Fitting a nanobody to a helical face of a DUF3572 protein

A surface that mixes hydrocarbon with polar groups poses a double problem. A binder must cover the greasy side chains closely, yet compensate any polar group it cuts off from water. Our target, a DUF3572 domain-containing protein from Hyphomicrobiales, offers such a surface, built mostly from helices. All structures and outcomes here are a model's predictions, plausible but never measured.

The target sequence is: MALLRGKSSLTKQEAEMIGVAGLSYLASDPERIGRFLAVTGLGPENVRAAARDPSFLPALLDHLLANEKELVAFAEEMNLDPARVRTARDVLSPPVVL

The starting nanobody is: QVQLVETGGGLVQPGGSLRLSCAASGFTSSVLYNGWARQVPGKGLEWVSYISSSGTALYQDSVKGRFTISRDNAKSTVYLQMNSLKPEDTAVYYCATLHFYDDTSLFGNSWGQGTQVTVSS

The predicted pose of the binder on its target:
């Protein structure tokens, strides 16, 4: 059977849902969301425009993936398989874009 | 000062239906997502459904085809129509907003107080 991107990955809508779950997780705690905003350089003057950018949810998932303890906590709280978080990030921001 | 109030919970038999409502007051002008999460007894909070500011609906796999999220912007109300209910849907359901505060606040998450849904014969 040929390797298909969709066979071992999520649809774009499923990946977006995981991204939104990640945003909800971070936004429920001021320290969590504050760290994400600080690391990505977002503040009041640009966060609204950034939130509509296609790169926003993948950047948020990258933030979660960068800290194993936070990734595990997110996955457990949201009843998600941690491996699917990596898959969702990749679906939303494929590795190669020309 | 966003306030969210859920209504429509209750006791229902398996296979039944309920419609949850989430009325928002205060301010909601910069909403990115409206949604529903649930807390099953003895488990953590899990997402159920979200609707984006553009109207795209997203669902957890276990509720796809049974639940429908919708929004009435004129009434500042979000609905969750729940059909074909199962005992495993028993939970406290919370509505939530992912939004920007109007004045100087950045991004935030507001939650309602929750409404109990019990599916039991």
């Amino acid at each position: 059977m040929a390797l298909l991107r969709g066979k071992s990955s999520l649809t774009k809508q499923e990946a977006e849902m995981i991204g939104v779950a990640g945003l909800s997780y971070l936004a429920s705690d001021p320290e969590r969301i504050g760290r994400f905003l600080a690391v990505t350089g977002l503040g009041p003057e640009n966060v609204r425009a950034a939130a509509r950018d296609p790169s926003f949810l993948p950047a948020l998932l990258d933030h979660l993936l960068a800290n194993e303890k936070e990734l595990v906590a997110f996955a457990e709280e949201m009843n998600l398989d941690p491996a699917r978080v990596r898959t969702a990030r990749d679906v939303l921001s494929p590795p190669v874009v020309l | 000062q966003v306030q969210l109030v859920e209504t429509g919970g209750g006791l229902v038999q398996p296979g039944g239906s309920l419609r949850l409502s989430c009325a928002a007051s205060g301010f909601t002008s910069s909403v990115l997502y409206n949604g529903w999460a649930r807390q099953v007894p003895g488990k953590g909070l899990e997402w159920v459904s979200y609707i984006s500011s553009s109207g795209t609906a997203l669902y957890q796999d276990s509720v796809k085809g049974r639940f429908t999220i919708s929004r009435d912007n004129a009434k500042s109300t979000v609905y969750l129509q729940m059909n074909s209910l199962k005992p495993e849907d028993t939970a406290v359901y919370y509505c939530a907003t992912l939004h920007f505060y109007d004045d100087t606040s950045l991004f935030g998450n507001s939650w309602g107080q929750g409404t109990q849904v019990t599916v039991s014969s």

Numbering runs sequentially along each chain, without an antibody scheme. Swaps are always in the binder, and each round is compared with the working design, the best so far.

Round one puts aspartate in place of Tyr101 and tyrosine in place of Phe107, both in CDR3. The backbone of Tyr101 hydrogen-bonds to target Arg48, while Phe107 rests against target Leu23 and Ile33. The pair ranks lower, and the model finds no reliable binding arrangement. A hydroxyl may be unwelcome in the greasy surroundings of position 107, but either swap could be responsible.

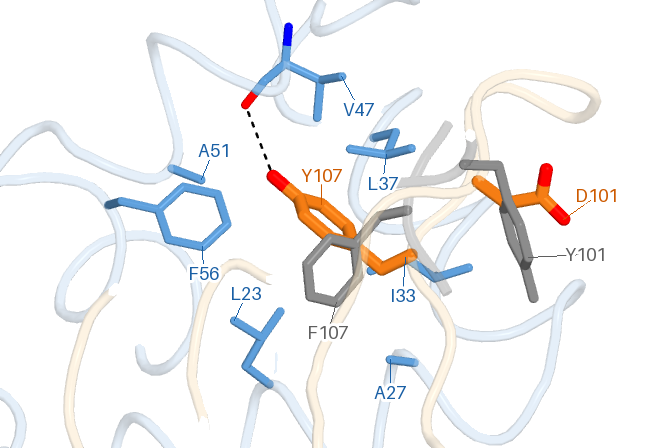
Tyr107 and Asp101 near target Leu23, Ile33 and Val47, with old side chains gray, new ones orange and target residues blue. Each close-up shows one of several predicted models, with close polar atoms joined by dashes; a bond that most other predictions lack is treated as absent in the text.

Round two tries asparagine in place of Thr56, a CDR2 residue with no lasting target contact. The swap is predicted to be tolerated, with essentially no change in rank, and is not kept. Asparagine finds no steady partner either, which probably explains the indifference, though Phe107 now reaches target Ala51.

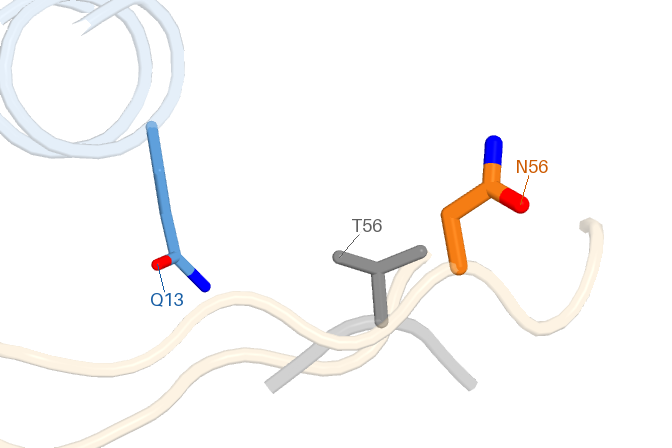
Asparagine in place of Thr56, with target Gln13.

Next comes arginine in place of Phe100, whose CDR3 ring lies against target Val47, Arg48 and Ala51. This is predicted to be severely damaging, leaving no trustworthy pose. The likely cost is twofold: a nonpolar cover is removed, and a positive charge arrives beside the target's arginine.

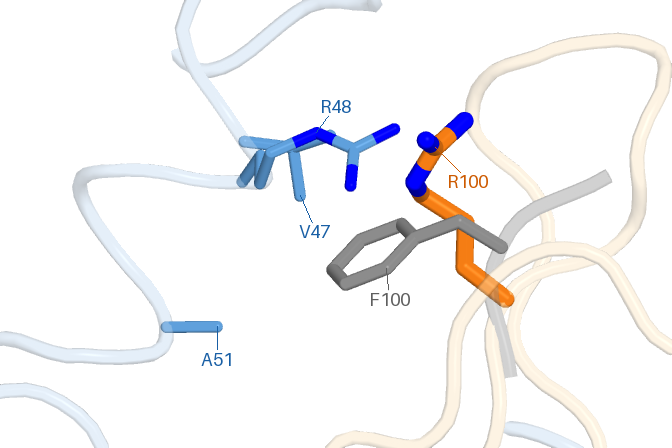
Arginine in place of Phe100, with target Val47, Arg48 and Ala51.

Round four puts tyrosine in place of both Thr104, a CDR3 residue without a steady contact, and Phe107, the neighbor of target Leu23 and Ile33. The variant ranks far lower and cannot be placed with confidence. Tyr107 again falls under suspicion, although it is never tested alone.

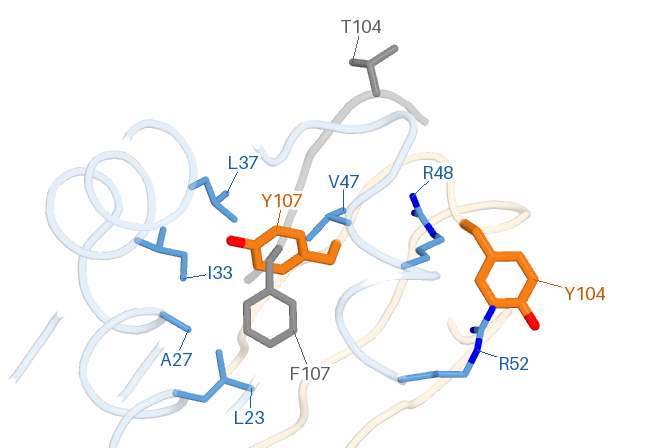
Tyr104 and Tyr107 laid onto the earlier pose, with target Leu23, Ile33, Arg48 and Arg52.

In round five, proline stands in place of Tyr33, which touches target Val20 from CDR1, and tryptophan in place of Tyr101, the backbone partner of target Arg48. The result is computed to be highly unfavorable, with the pose uncertain. Proline removes an aromatic ring and restricts the backbone, so it may disturb CDR1, but tryptophan could share the blame.

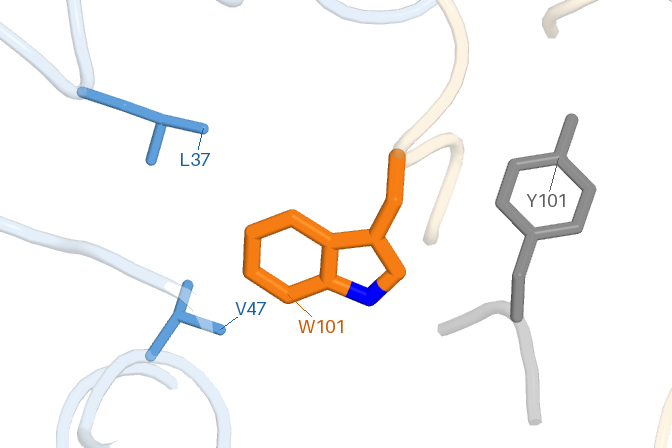
Tryptophan in place of Tyr101, laid onto the earlier pose, with target Leu37 and Val47.

Round six places isoleucine in place of Leu98, which meets target Leu23 and Ser24 from CDR3. It ranks higher and enters the working design. Isoleucine keeps the same partners, while Tyr33 gains contact with target Leu23 and Asn109 loses its hydrogen bond to the target's Ser24 backbone. The two side chains are isomers, so the gain plausibly comes from shape, with the earlier branch fitting this helix better.

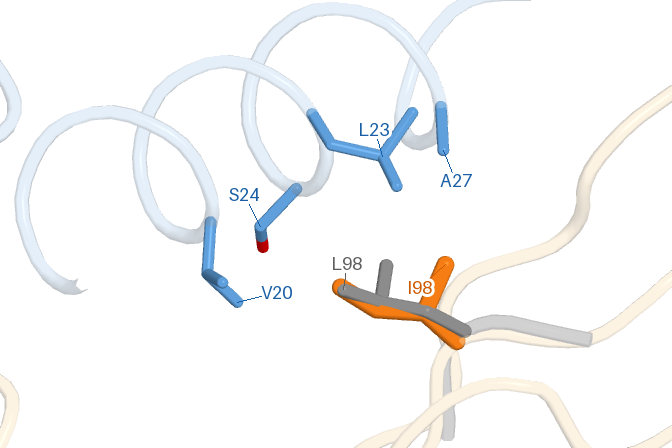
Isoleucine in place of Leu98, with target Val20, Leu23, Ser24 and Ala27.

Round seven combines tyrosine in place of Ser30 with valine in place of Phe107. Ser30, in CDR1, hydrogen-bonds to target Arg48, and Phe107 now contacts target Leu23, Ala27, Ile33, Leu37, Val47, Ala51 and Phe56. The combination is predicted to be damaging. Tyr30 merely leans on the arginine, and Val107 reaches only target Ile33. Either loss might outweigh the additions, which include a hydrogen bond from Asn109 to target Ser28.

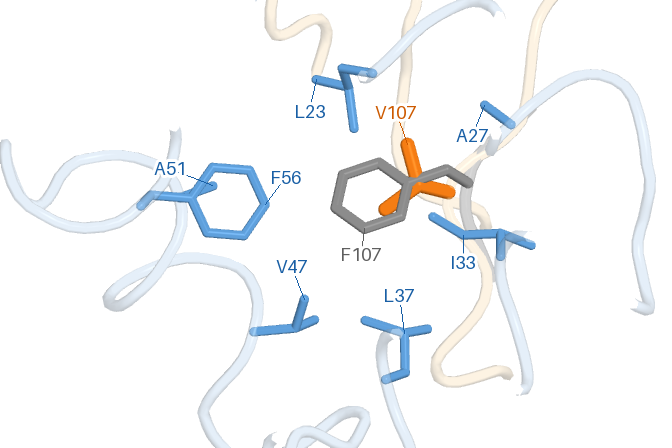
Valine in place of Phe107, with target Leu23, Ile33, Leu37, Val47 and Phe56.

Round eight tries leucine in place of Phe107, with that same broad nonpolar footprint, and threonine in place of Asn109, a CDR3 residue that hydrogen-bonds to target Ser24 and touches Ala27. This pair is computed to be favorable, and both swaps are carried forward. Leu107 touches only target Ile33, but Thr109 hydrogen-bonds to the target's Ser24 backbone, pairs backbone to backbone with Ala27, and rests on Ala27 and Ser28. Hydrogen bonds also appear from Ser105 to target Arg48 and from Tyr50 to the target's Ala21 backbone. The loop may be seated better as a whole, though neither swap can claim the credit alone.

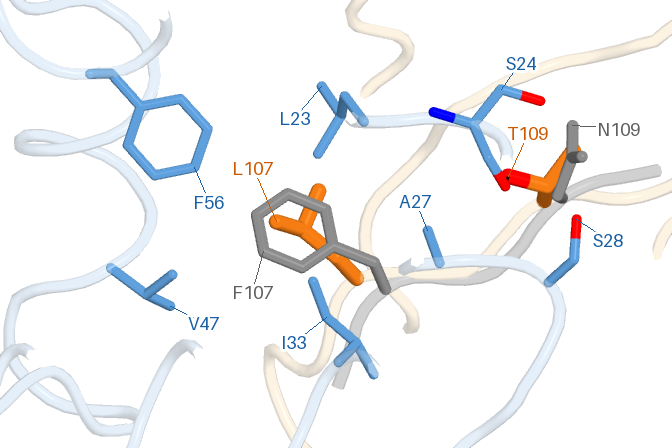
Leu107 and Thr109 with target Leu23, Ser24, Ala27, Ser28 and Ile33.

Round nine brings aspartate in place of Tyr50 and arginine in place of Gly108. Tyr50, in CDR2, covers target Met17 and Val20 and bonds to the Ala21 backbone, whereas Gly108, in CDR3, only grazes target Ala27. The change is predicted to be advantageous, and the working design takes both swaps. Asp50 retains target Val20, and Arg108 lies against target Pro30. Framework Trp47 leaves target Met78 and gains Met17 and Val20. Extra room for the tryptophan, the new proline contact, or both may explain the gain.

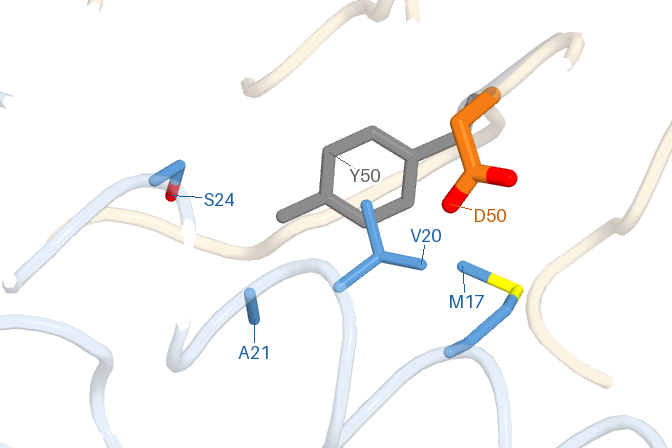
Aspartate in place of Tyr50, with target Met17, Val20, Ala21 and Ser24.

Round ten tests isoleucine in place of Asp50, which touches target Val20. The rank is about level, so aspartate stays. Ile50 contacts target Met17 and Val20 while Trp47 gives them up, apparently an even trade. A negative charge therefore seems unnecessary here.

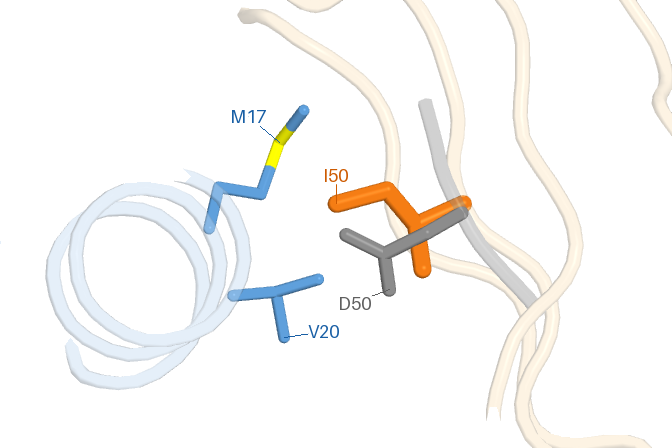
Isoleucine in place of Asp50, with target Met17 and Val20.

Round eleven has tyrosine in place of Asp50, beside target Val20, and lysine in place of Arg108, beside target Pro30. The design ranks lower. Tyr50 takes up target Met17 and Val20, Trp47 loses Val20, and Lys108 misses Pro30 and just brushes Ala27. Crowding at position 50 is one possible cause; another is that lysine keeps arginine's charge without its broad, flat tip.

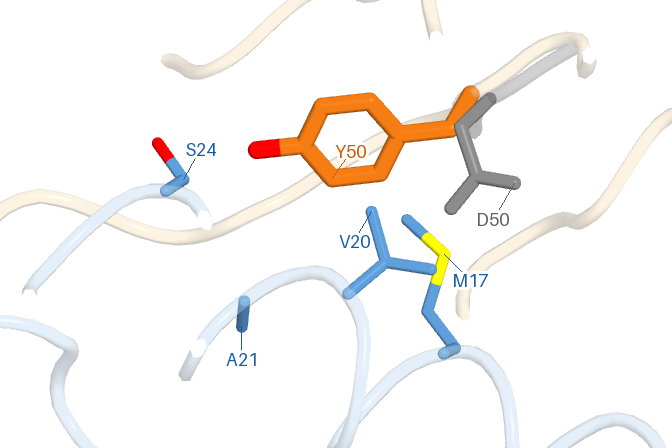
Tyrosine in place of Asp50, with target Met17, Val20, Ala21 and Ser24.

Round twelve uses isoleucine in place of Leu58, which spans target Gln13, Glu16 and Met17 from CDR2, and threonine in place of Leu107, which meets target Ile33. Together they are computed to be very unfavorable, and no dependable pose emerges. Threonine is short and polar for this nonpolar patch, but the altered branching at position 58 may matter too.

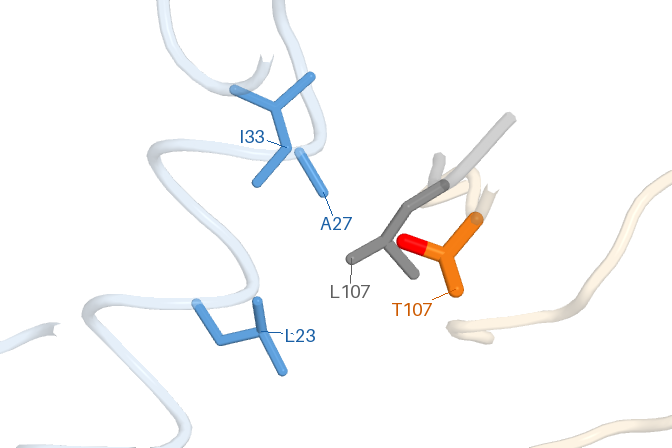
Threonine in place of Leu107, laid onto the earlier pose, with target Leu23, Ala27 and Ile33.

In round thirteen, valine sits in place of Ser105. This CDR3 serine touches target Pro44 and hydrogen-bonds to its backbone and to target Arg48. The swap is predicted to be damaging. Valine rests on target Gly43 and Pro44 but makes neither hydrogen bond, suggesting that the hydroxyl is worth more here than added hydrocarbon.

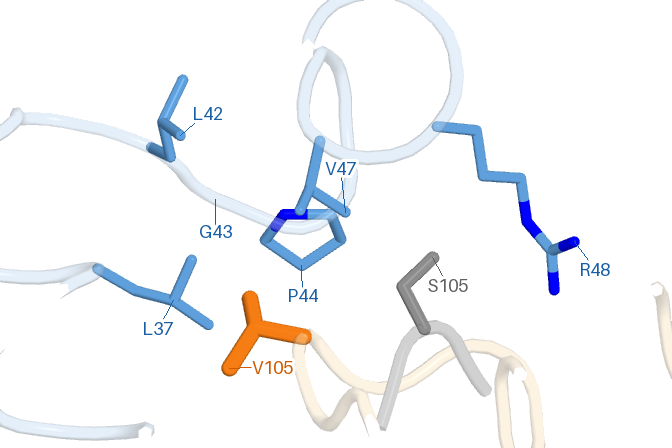
Valine in place of Ser105, with target Gly43, Pro44 and Arg48.

Round fourteen introduces arginine in place of Leu32, the CDR1 contact with target Ala51, and methionine in place of Tyr101, whose backbone binds target Arg48. The rank falls far lower, and the placement becomes unreliable. Repulsion from target Arg48 and Arg52 is plausible, although the loss of Tyr101 cannot be separated from it.

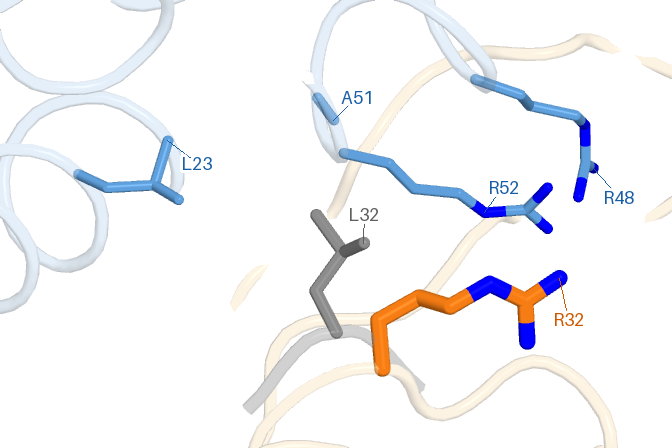
Arginine in place of Leu32, laid onto the earlier pose, with target Arg48, Ala51 and Arg52.

Round fifteen pairs proline in place of Tyr33, now against target Val20 and Leu23, with serine in place of Thr109, which engages target Ser24, Ala27 and Ser28. This is predicted to be heavily damaging, with no convincing pose. Serine lacks only threonine's methyl group, so the more drastic proline, also present in round five, is the likelier but unproven cause.

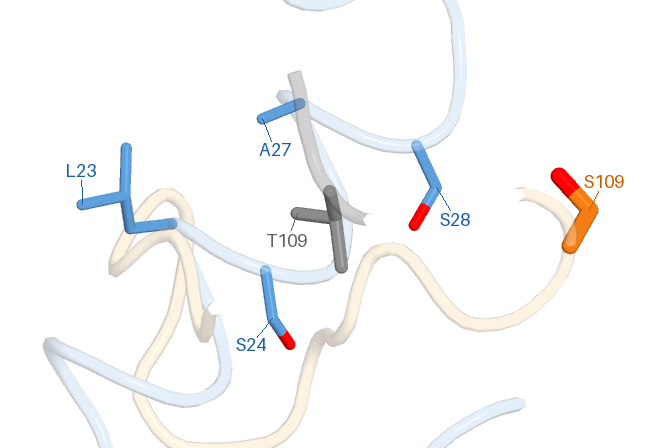
Serine in place of Thr109, laid onto the earlier pose, with target Ser24, Ala27 and Ser28.

Round sixteen sets aspartate in place of Ser30, the hydrogen-bond partner of target Arg48, and phenylalanine in place of Leu107, next to target Ile33. The variant ranks far lower. Yet Asp30 forms salt bridges with target Arg48 and Arg52, and Phe107 regains broad nonpolar contact. Meanwhile Phe100 loses target Ala51, Arg108 loses Pro30, and Thr109 no longer rests on Ser24. The ring may displace CDR3, but the contacts do not fully explain so large a drop.

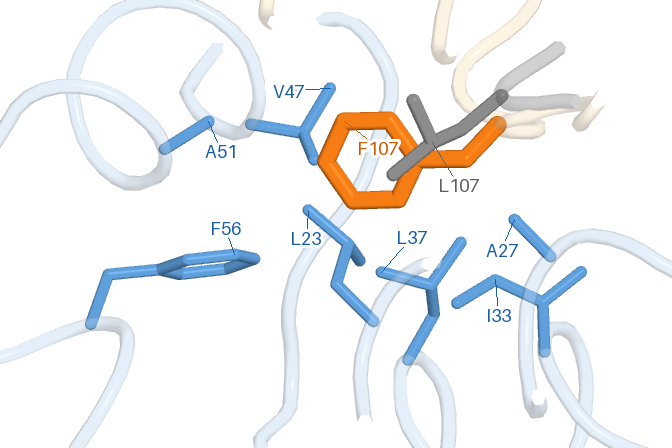
Phenylalanine in place of Leu107, with target Leu23, Ile33, Leu37, Val47 and Phe56.

Round seventeen puts phenylalanine in place of Tyr33, which touches target Val20 and Leu23, and tyrosine in place of Asp50, also on Val20. The outcome is computed to be strongly unfavorable. Phe33 keeps the same partners and Tyr50 adds target Met17, but Trp47 trades Met17 and Val20 for Met78, and Thr109 stops resting on target Ser24. Crowding by Tyr50 would fit round eleven, though the missing hydroxyl at position 33 may also count.

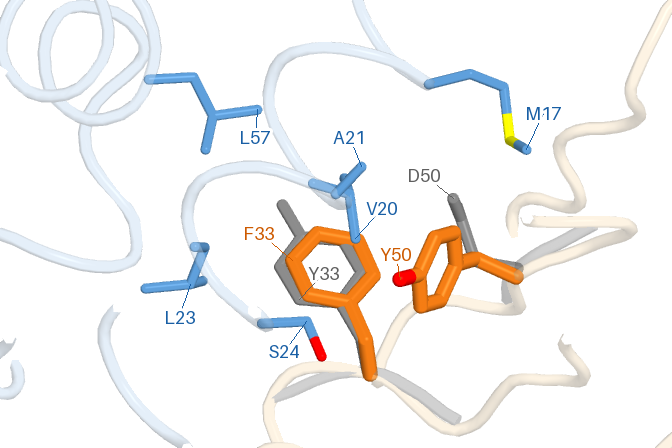
Phe33 and Tyr50 with target Met17, Val20, Ala21 and Leu23.

The best design is thus the one from round nine, carrying Asp50, Ile98, Leu107, Arg108 and Thr109. It ranks far higher than the start, and its interface is modelled with confidence.

Its sequence is: QVQLVETGGGLVQPGGSLRLSCAASGFTSSVLYNGWARQVPGKGLEWVSDISSSGTALYQDSVKGRFTISRDNAKSTVYLQMNSLKPEDTAVYYCATIHFYDDTSLLRTSWGQGTQVTVSS

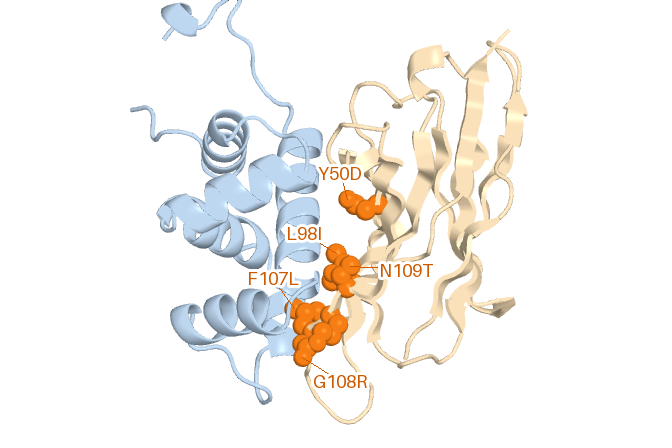
The final complex, with the target pale blue, the binder pale orange and side chains that differ from the start as orange spheres.

For this target, the predictions favor nonpolar cover along the helix bearing Met17, Val20 and Leu23, supplied by binder Trp47, Leu58, Tyr33 and Ile98, with aspartate or isoleucine at position 50. Around target Val47, Arg48 and Ala51, they favor the ring of Phe100 and the hydrocarbon of Leu32, alongside hydrogen bonds to the arginine from Ser30, Ser105 and the Tyr101 backbone. Further along CDR3 they favor, as a set, leucine at 107 against target Ile33, arginine at 108 against Pro30, and threonine at 109 bonding to the target's backbone at Ser24 and Ala27.

The clearest things to avoid are arginine at binder position 100 and valine at 105. Evidence from paired swaps also argues, less firmly, against proline at 33, arginine at 32, polar side chains at 107, replacing Tyr101, and restoring large rings at 50 or 107. Throughout, the predictions appear to favor side chains that fit with their neighbors over those that simply touch more of the target.